# A nanobody interface with adenosylmethionine decarboxylase

The target was an alphaproteobacterial adenosylmethionine decarboxylase, an enzyme of polyamine synthesis. Its site comprised helices, a neighbouring strand and nearby loops, mixing nonpolar and charged side chains.

Target sequence: MPPAQPQPLPAPGPAGVQLVIELRGGEGLDDAARIEQAFRDCVAACGARLLHLHTHRFSPQGVTGVAVLAESHITVHTWPEHGYAAFDIFMCGAADPWRAVPVLRRAFATEDVAVTELRRGPA

Starting nanobody (VHH): QLQLVESGGGLVQAGGSMRLSCAASGFVNIWSAGWHRQAPGKQRELVAKIVEDLTFYDDSVKGRFTISRDNTKNTVYLQMNSLKVEDTAVYYCAAHTLYDGEMNEYWGQGTQVTVSS

Computed backbone of the complex, before any changes:
Amino acid sequence: MPPAQPQPLPAPGPAGVQLVIELRGGEGLDDAARIEQAFRDCVAACGARLLHLHTHRFSPQGVTGVAVLAESHITVHTWPEHGYAAFDIFMCGAADPWRAVPVLRRAFATEDVAVTELRRGPA
Amino acid sequence: QLQLVESGGGLVQAGGSMRLSCAASGFVNIWSAGWHRQAPGKQRELVAKIVEDLTFYDDSVKGRFTISRDNTKNTVYLQMNSLKVEDTAVYYCAAHTLYDGEMNEYWGQGTQVTVSS
Repeated sequence: MPPAQPQPLPAPGPAGVQLVIELRGGEGLDDAARIEQAFRDCVAACGARLLHLHTHRFSPQGVTGVAVLAESHITVHTWPEHGYAAFDIFMCGAADPWRAVPVLRRAFATEDVAVTELRRGPA
Repeated sequence: QLQLVESGGGLVQAGGSMRLSCAASGFVNIWSAGWHRQAPGKQRELVAKIVEDLTFYDDSVKGRFTISRDNTKNTVYLQMNSLKVEDTAVYYCAAHTLYDGEMNEYWGQGTQVTVSS
């Protein structure tokens, strides 16, 4: 009996997966601390490593934020007055950005989360 | 070590149905799985994704295809109904696992689906 087959095949094409996420009808979209915790929870769920996290609160409302990861980044911009947040999750390597989707759904108490996947990279 | 093996492809007439299976070998905690397809001369595209109990579908297959999984068999399924000629492609299953803090992505070798008019 020959030995076990070689390692799993590499992912096809260049290494980046970007999720463009439209989150609607949620709670806490003006809550910078909740948004920061959601970033940390997303990073853990995706198997990524957080390097730096920053959010900025606008007046009279709205939050923008970025999480810098070893595997790329997560960004957000919220419009609490419209019940809307635009998330962008870009991850390379073995990290799985789709794992963030249930985290965001729970963190902001909404099921209205639409996702578009883009594969990106040098080739 | 995880291996993914697709099966169930073949030739089918337009309007017909087909069920693809993707069996995972080995004991792993599969966190997400999906089906992608690649038609001749086109880029591979996501068809359906399942993560926890949530499912997502490309607009071109919504209402016709259903992704599901059976964790007792480590198998992910794609039920394809009302098949169209434009669904002709090689279908690949992909899965992510998390083990001991390490996430890994695995792909199957693909199974051909051919829809004839």

All structures and outcomes were computed, not measured. Numbering runs sequentially along each chain, without an antibody scheme. Each mutant was built on the incumbent, the best design so far, and its substitutions were carried forward only if it ranked higher.

## CDR1, CDR2 and the target helix

The first mutant, W31Y+V51I, altered Trp31, which lay against target Arg99 and made a backbone hydrogen bond to it, and Val51, which touched target Arg99 and Pro102. It was predicted to bind less strongly than the starting design. No reliable pose emerged, and neither substitution could be blamed alone.

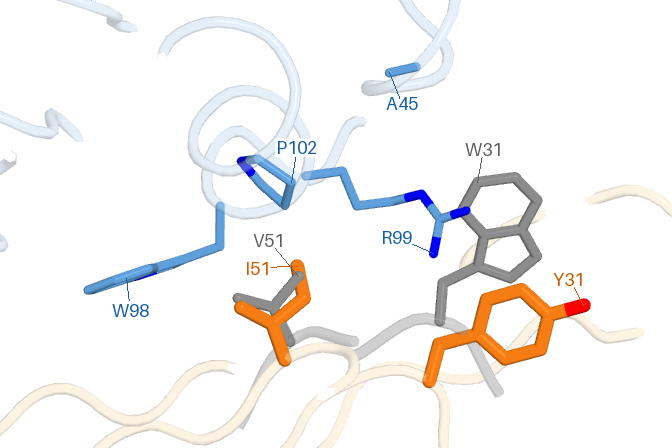
W31Y+V51I near target Arg99 and Pro102, with old side chains gray, new ones orange and target residues blue. The close-ups each come from a single predicted structure, whose polar contacts are dashed; the text follows the consensus of the predictions, so the two can differ.

F56M replaced a CDR2 ring that rested on target Trp98, Val101 and Val115. Against the incumbent, the prediction was far worse. The binder could not be placed with confidence; flexible methionine probably covered this hydrophobic patch less well than a flat ring.

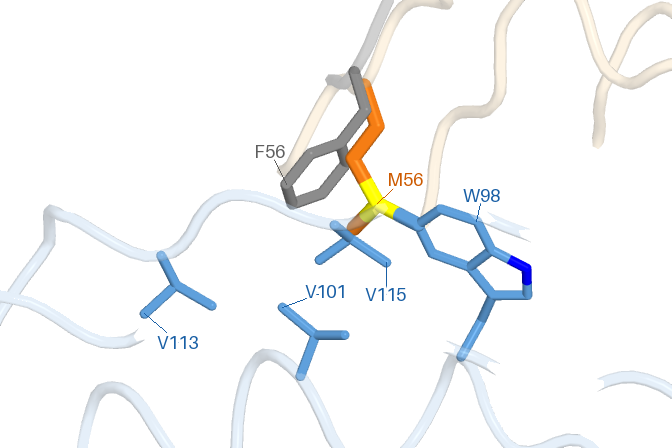
F56M beside target Trp98, Val101 and Val115.

V51D+H96R+M103W changed Val51 along with two CDR3 residues: His96, against target Asp96, and Met103, against target Ala94, Ala95 and Asp96. Together they decreased predicted affinity. The pose was uncertain, but burying a carboxylate or crowding the target loop could have been responsible.

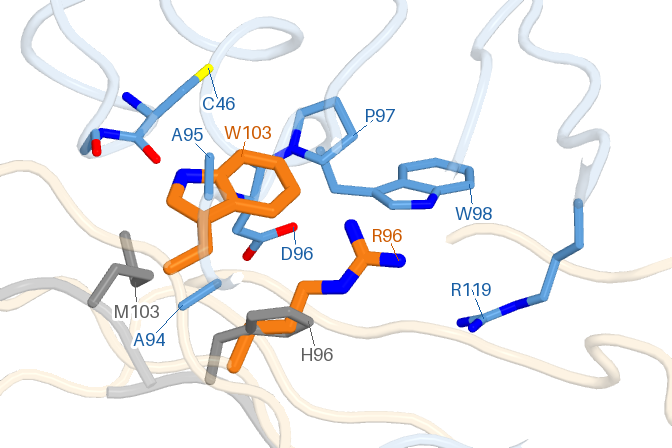
H96R and M103W, laid onto the earlier pose near target Ala94, Ala95 and Asp96.

L54M+M103Y altered the same methionine and Leu54, which leaned on target Pro102 and Arg105. The modelled complex was far tighter, and this mutant became the incumbent. In a shifted pose, Met54 also reached target Val101, while Tyr103 only grazed target Ala94. Binder Trp31 gained target Trp98 and Pro102, and binder Asp53 formed a salt bridge with target Arg105, although binder Ser32 lost its hydrogen bond to target Asp96. The benefit may have come from this overall repacking.

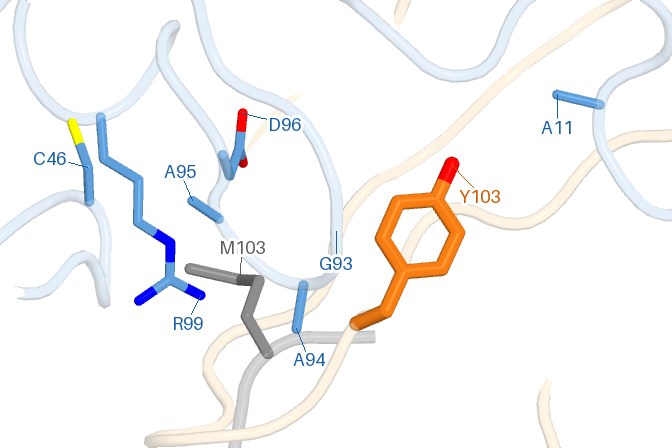
M103Y near target Ala94, Ala95 and Asp96.

## CDR2 and the flank of CDR3

M54Y+N104W+Y106L replaced Met54, on the target helix, and two CDR3 residues without steady partners. The mutant was expected to bind less strongly than the incumbent. Tyr54 traded target Pro102 for Trp98, Trp104 found no lasting contact, and Leu106 brushed target Pro6. The pose moved and binder Trp31 lost its added packing, perhaps displaced by the larger residue at 54.

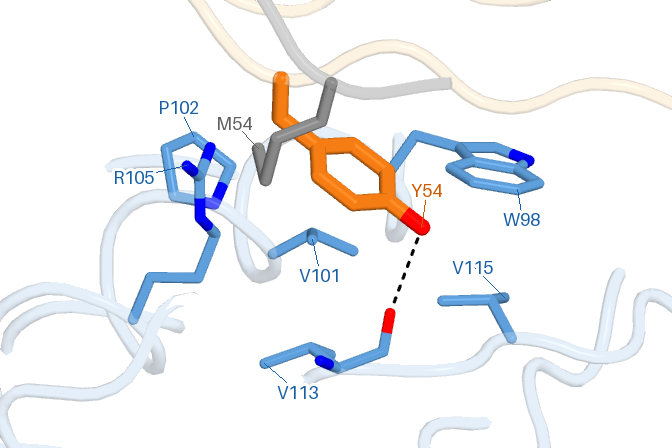
M54Y among target Trp98, Val101, Pro102 and Arg105.

N104Y alone changed an asparagine with no steady target contact. It ranked far below the incumbent in the prediction. Tyr104 also lacked a partner, yet the pose shifted and binder Trp31 left target Trp98. The local contacts did not explain so large a loss.

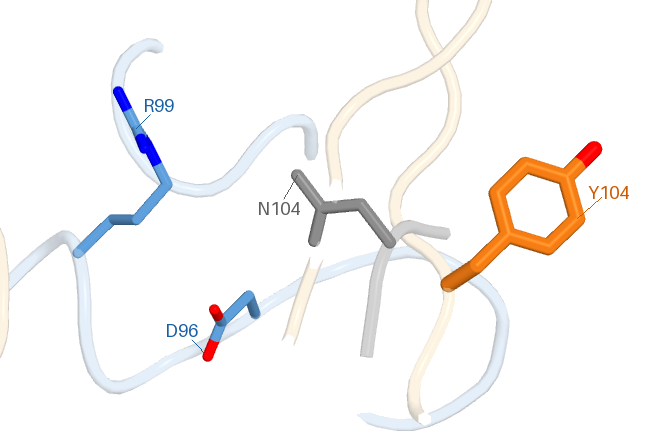
N104Y with target Asp96 and Arg99.

W31Y+M54W+E102F changed Trp31 and Met54, both on the target helix, and Glu102, which had no stable partner. The combination sharply decreased computed affinity. No dependable pose remained, so crowding by Trp54 was only one possible cause.

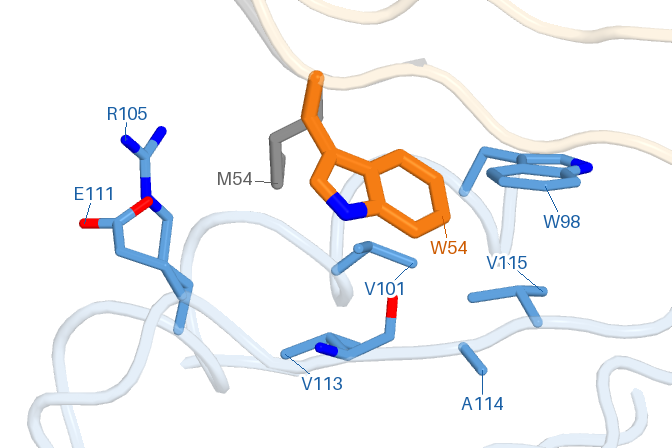
M54W, laid onto the earlier pose near target Trp98, Val101 and Arg105.

W31Q+M54L+N104Y removed the tryptophan from target Trp98, Arg99 and Pro102, restored leucine beside the helix, and replaced the unengaged Asn104. The complex was predicted to bind more tightly, giving a new incumbent. Gln31 skimmed target Arg99, Leu54 met target Pro102 and Arg105, and Tyr104 brushed target Pro2 and Ala94. As the pose shifted, the binder regained its Ser32 hydrogen bond and packing by Val51 and Trp107, but lost the Asp53 salt bridge. Since N104Y alone had been harmful, its companions apparently offset or changed its effect.

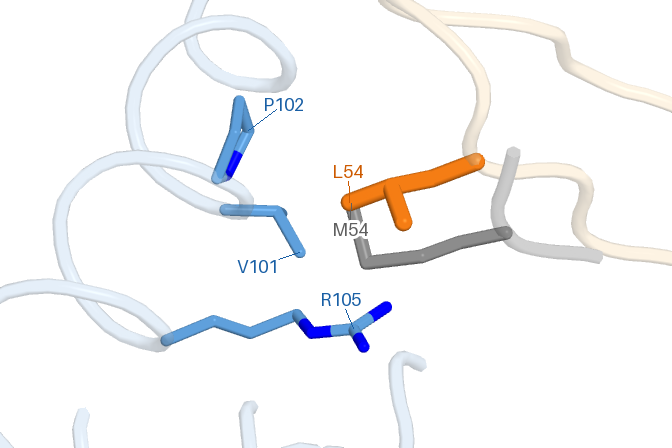
M54L beside target Val101, Pro102 and Arg105.

## The rim around CDR3 and CDR1

Y99D replaced a binder tyrosine that lay on target Met1 and Pro2 and hydrogen-bonded to the backbone of the former. The mutant was predicted to bind about as strongly as the incumbent and was not kept. Asp99 held no steady contact, suggesting that the probably mobile target terminus had contributed little.

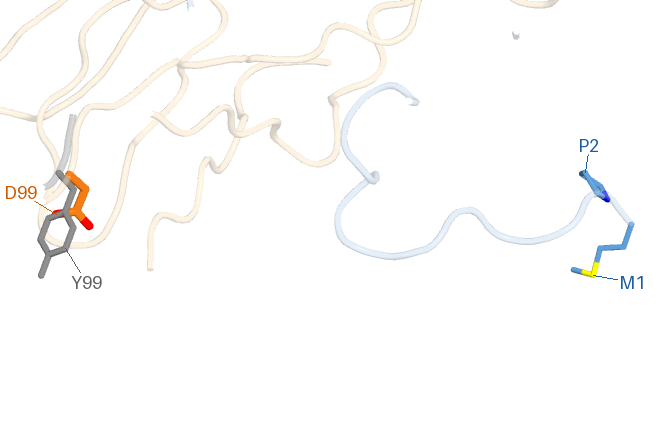
Y99D near target Met1 and Pro2.

Q31T+Y103L+E105W altered Gln31 and Glu105, in light contact with target Arg99 and Arg119 respectively, and Tyr103, which now hydrogen-bonded to the backbone of target Ala45 and covered target Cys46 and Gly47. The computed result was worse. Thr31 packed against target Arg99 and binder His96 gained a hydrogen bond, but Leu103 and Trp105 made only glancing contacts, which may not have repaid those lost.

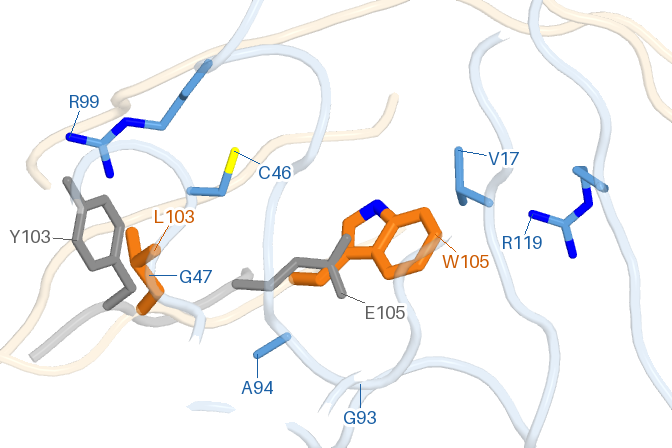
Y103L and E105W near target Cys46, Gly47, Ala94 and Arg119.

Q31Y put a ring in place of the glutamine that skimmed target Arg99. This single change greatly decreased predicted affinity. Tyr31 did pack against that arginine, so the contacts offered no explanation.

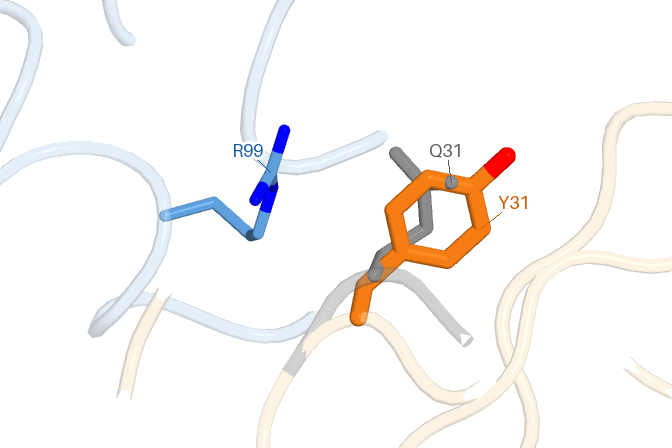
Q31Y beside target Arg99.

## The hydrophobic patch and its charged border

Q31K+F56M+Y99V changed the binder residues facing target Arg99, the hydrophobic patch and the target terminus, respectively. The modelled complex was far weaker than the incumbent's and had no trustworthy pose. F56M had already been damaging alone, and lysine near an arginine may have added repulsion.

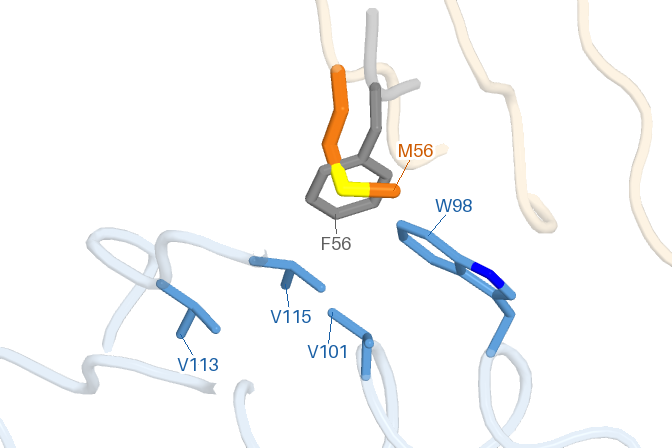
F56M with target Trp98, Val101 and Val115.

E52V+F56L replaced Phe56 on the patch and Glu52, which touched target Pro102 and formed a salt bridge with target Arg106. The mutant was expected to bind far less strongly. Its placement was unresolved; losing the ring, the charge or both could have mattered.

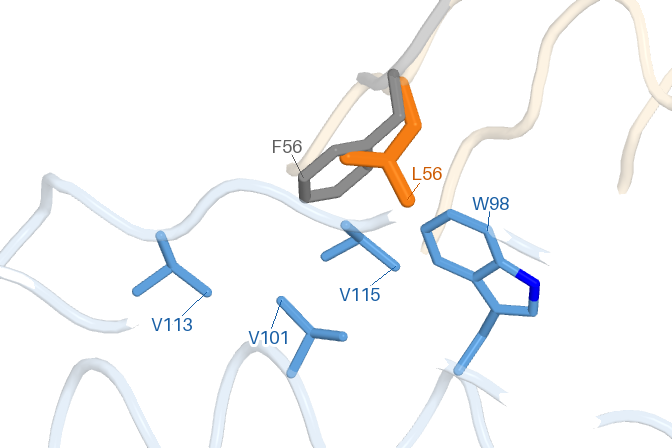
F56L, laid onto the earlier pose near target Trp98, Val101 and Val115.

K49F+Y103N+E105W altered Lys49, which lay along target Trp98, Tyr103 on target Cys46 and Gly47, and Glu105 near target Arg119. Relative to the incumbent, the prediction was far worse. With no reliable pose, the three effects could not be separated.

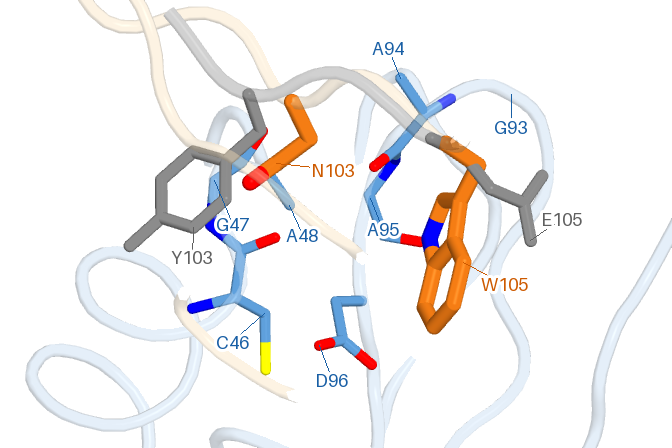
Y103N and E105W, laid onto the earlier pose near target Cys46, Gly47 and Ala94.

E52D+Y103F+Y104D shortened the acid paired with target Arg106, removed the hydroxyl from the tyrosine bonded to target Ala45, and replaced a ring grazing target Pro2 and Ala94. The changes increased predicted affinity and were carried forward. In the shifted pose, Asp52 paired with target Arg99, to which binder Gln31 gained a backbone hydrogen bond. Phe103 rested on target Gly47 and Ala94, and Asp104 just reached the latter. Better engagement of the arginine was a plausible cause, although no substitution was isolated.

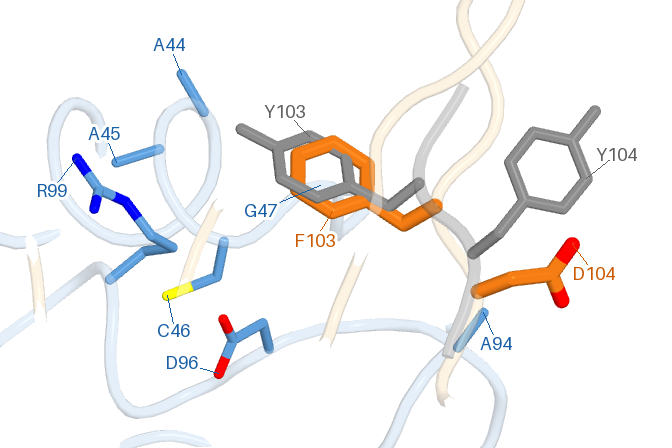
Y103F and Y104D near target Ala45, Gly47 and Ala94.

K49W exchanged the lysine against target Trp98 for tryptophan. The complex was predicted to bind far less tightly. No convincing pose was found, perhaps because a rigid indole could not fit where a slender chain had lain.

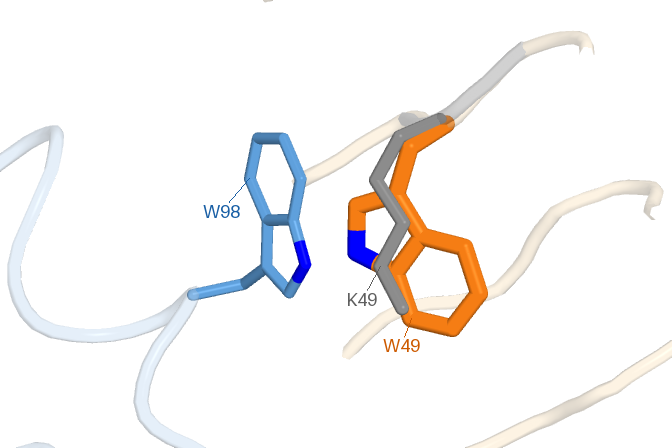
K49W, laid onto the earlier pose beside target Trp98.

## The target loop and adjoining helix

S32R replaced the CDR1 serine that hydrogen-bonded to target Asp96. The mutant was computed to bind far less strongly and could not be positioned reliably. Although its charge complemented the aspartate, arginine was probably too long for a space suited to serine.

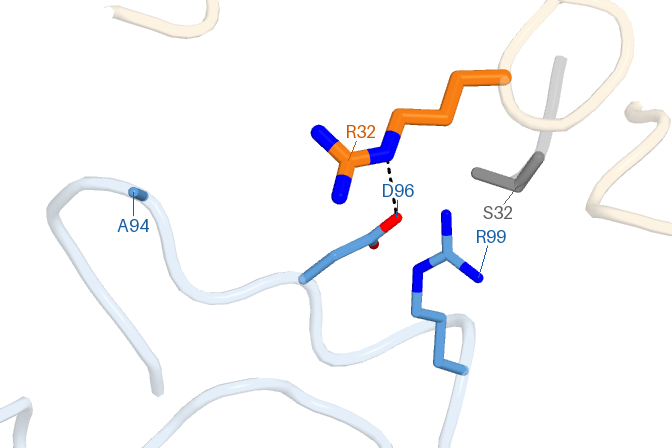
S32R near target Ala94, Asp96 and Arg99.

L54I+F56L changed the leucine on target Pro102 and Arg105 and the phenylalanine on the patch. Its predicted standing was far below the incumbent's. Ile54 kept both partners, whereas Leu56 retained target Trp98 and Val115 but lost Val101. Incomplete coverage of the patch would fit the other mutants at 56, though isoleucine might have contributed.

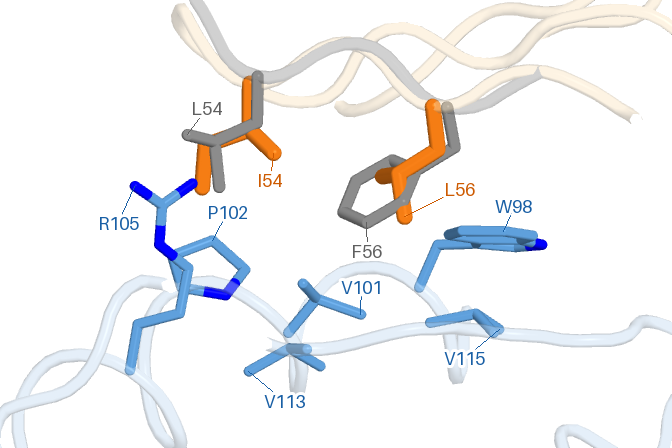
L54I+F56L among target Trp98, Val101, Pro102, Arg105 and Val115.

F103M restored methionine in place of the ring on target Gly47 and Ala94. The substitution increased predicted affinity and was kept. Met103 settled against target Asp96, and binder His96 gained a hydrogen bond to the backbone of target Ala95. In this background, a flexible side chain may have let CDR3 fit the loop more closely.

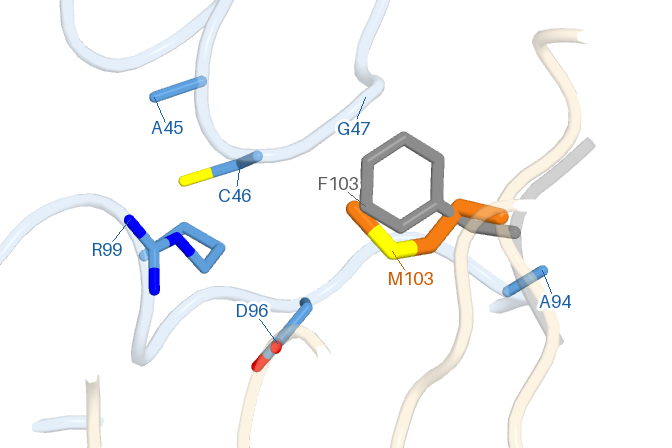
F103M near target Gly47, Ala94 and Asp96.

## The whole interface

The best design overall was: QLQLVESGGGLVQAGGSMRLSCAASGFVNIQSAGWHRQAPGKQRELVAKIVDDLTFYDDSVKGRFTISRDNTKNTVYLQMNSLKVEDTAVYYCAAHTLYDGEMDEYWGQGTQVTVSS

It differed from the start by W31Q+E52D+N104D and was predicted to bind far better, with a confidently modelled interface. Positions 54 and 103 had returned to their original residues, which suggested that a substitution's value depended on its surroundings.

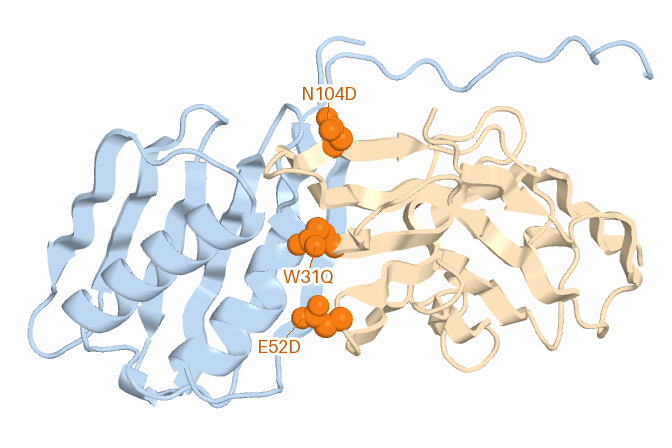
The final complex, with the target pale blue, the binder pale orange and side chains differing from the start as orange spheres.

The predictions favored a nonpolar centre: aromatic Phe56 over target Trp98, Val101 and Val115, with Leu46, slender Lys49 and modestly sized Val51 and Leu54 packed nearby. Around it they favored compact polar partners, namely Ser32 for target Asp96, and Gln31 and Asp52 for target Arg99. In CDR3, His96 and flexible Met103 fitted the target loop, while Glu105 paired with target Arg119.

They disfavored methionine or leucine at binder position 56, bulky replacements at 32 and 49, and tyrosine at 31, and gave little reward for contact with the target's amino terminus.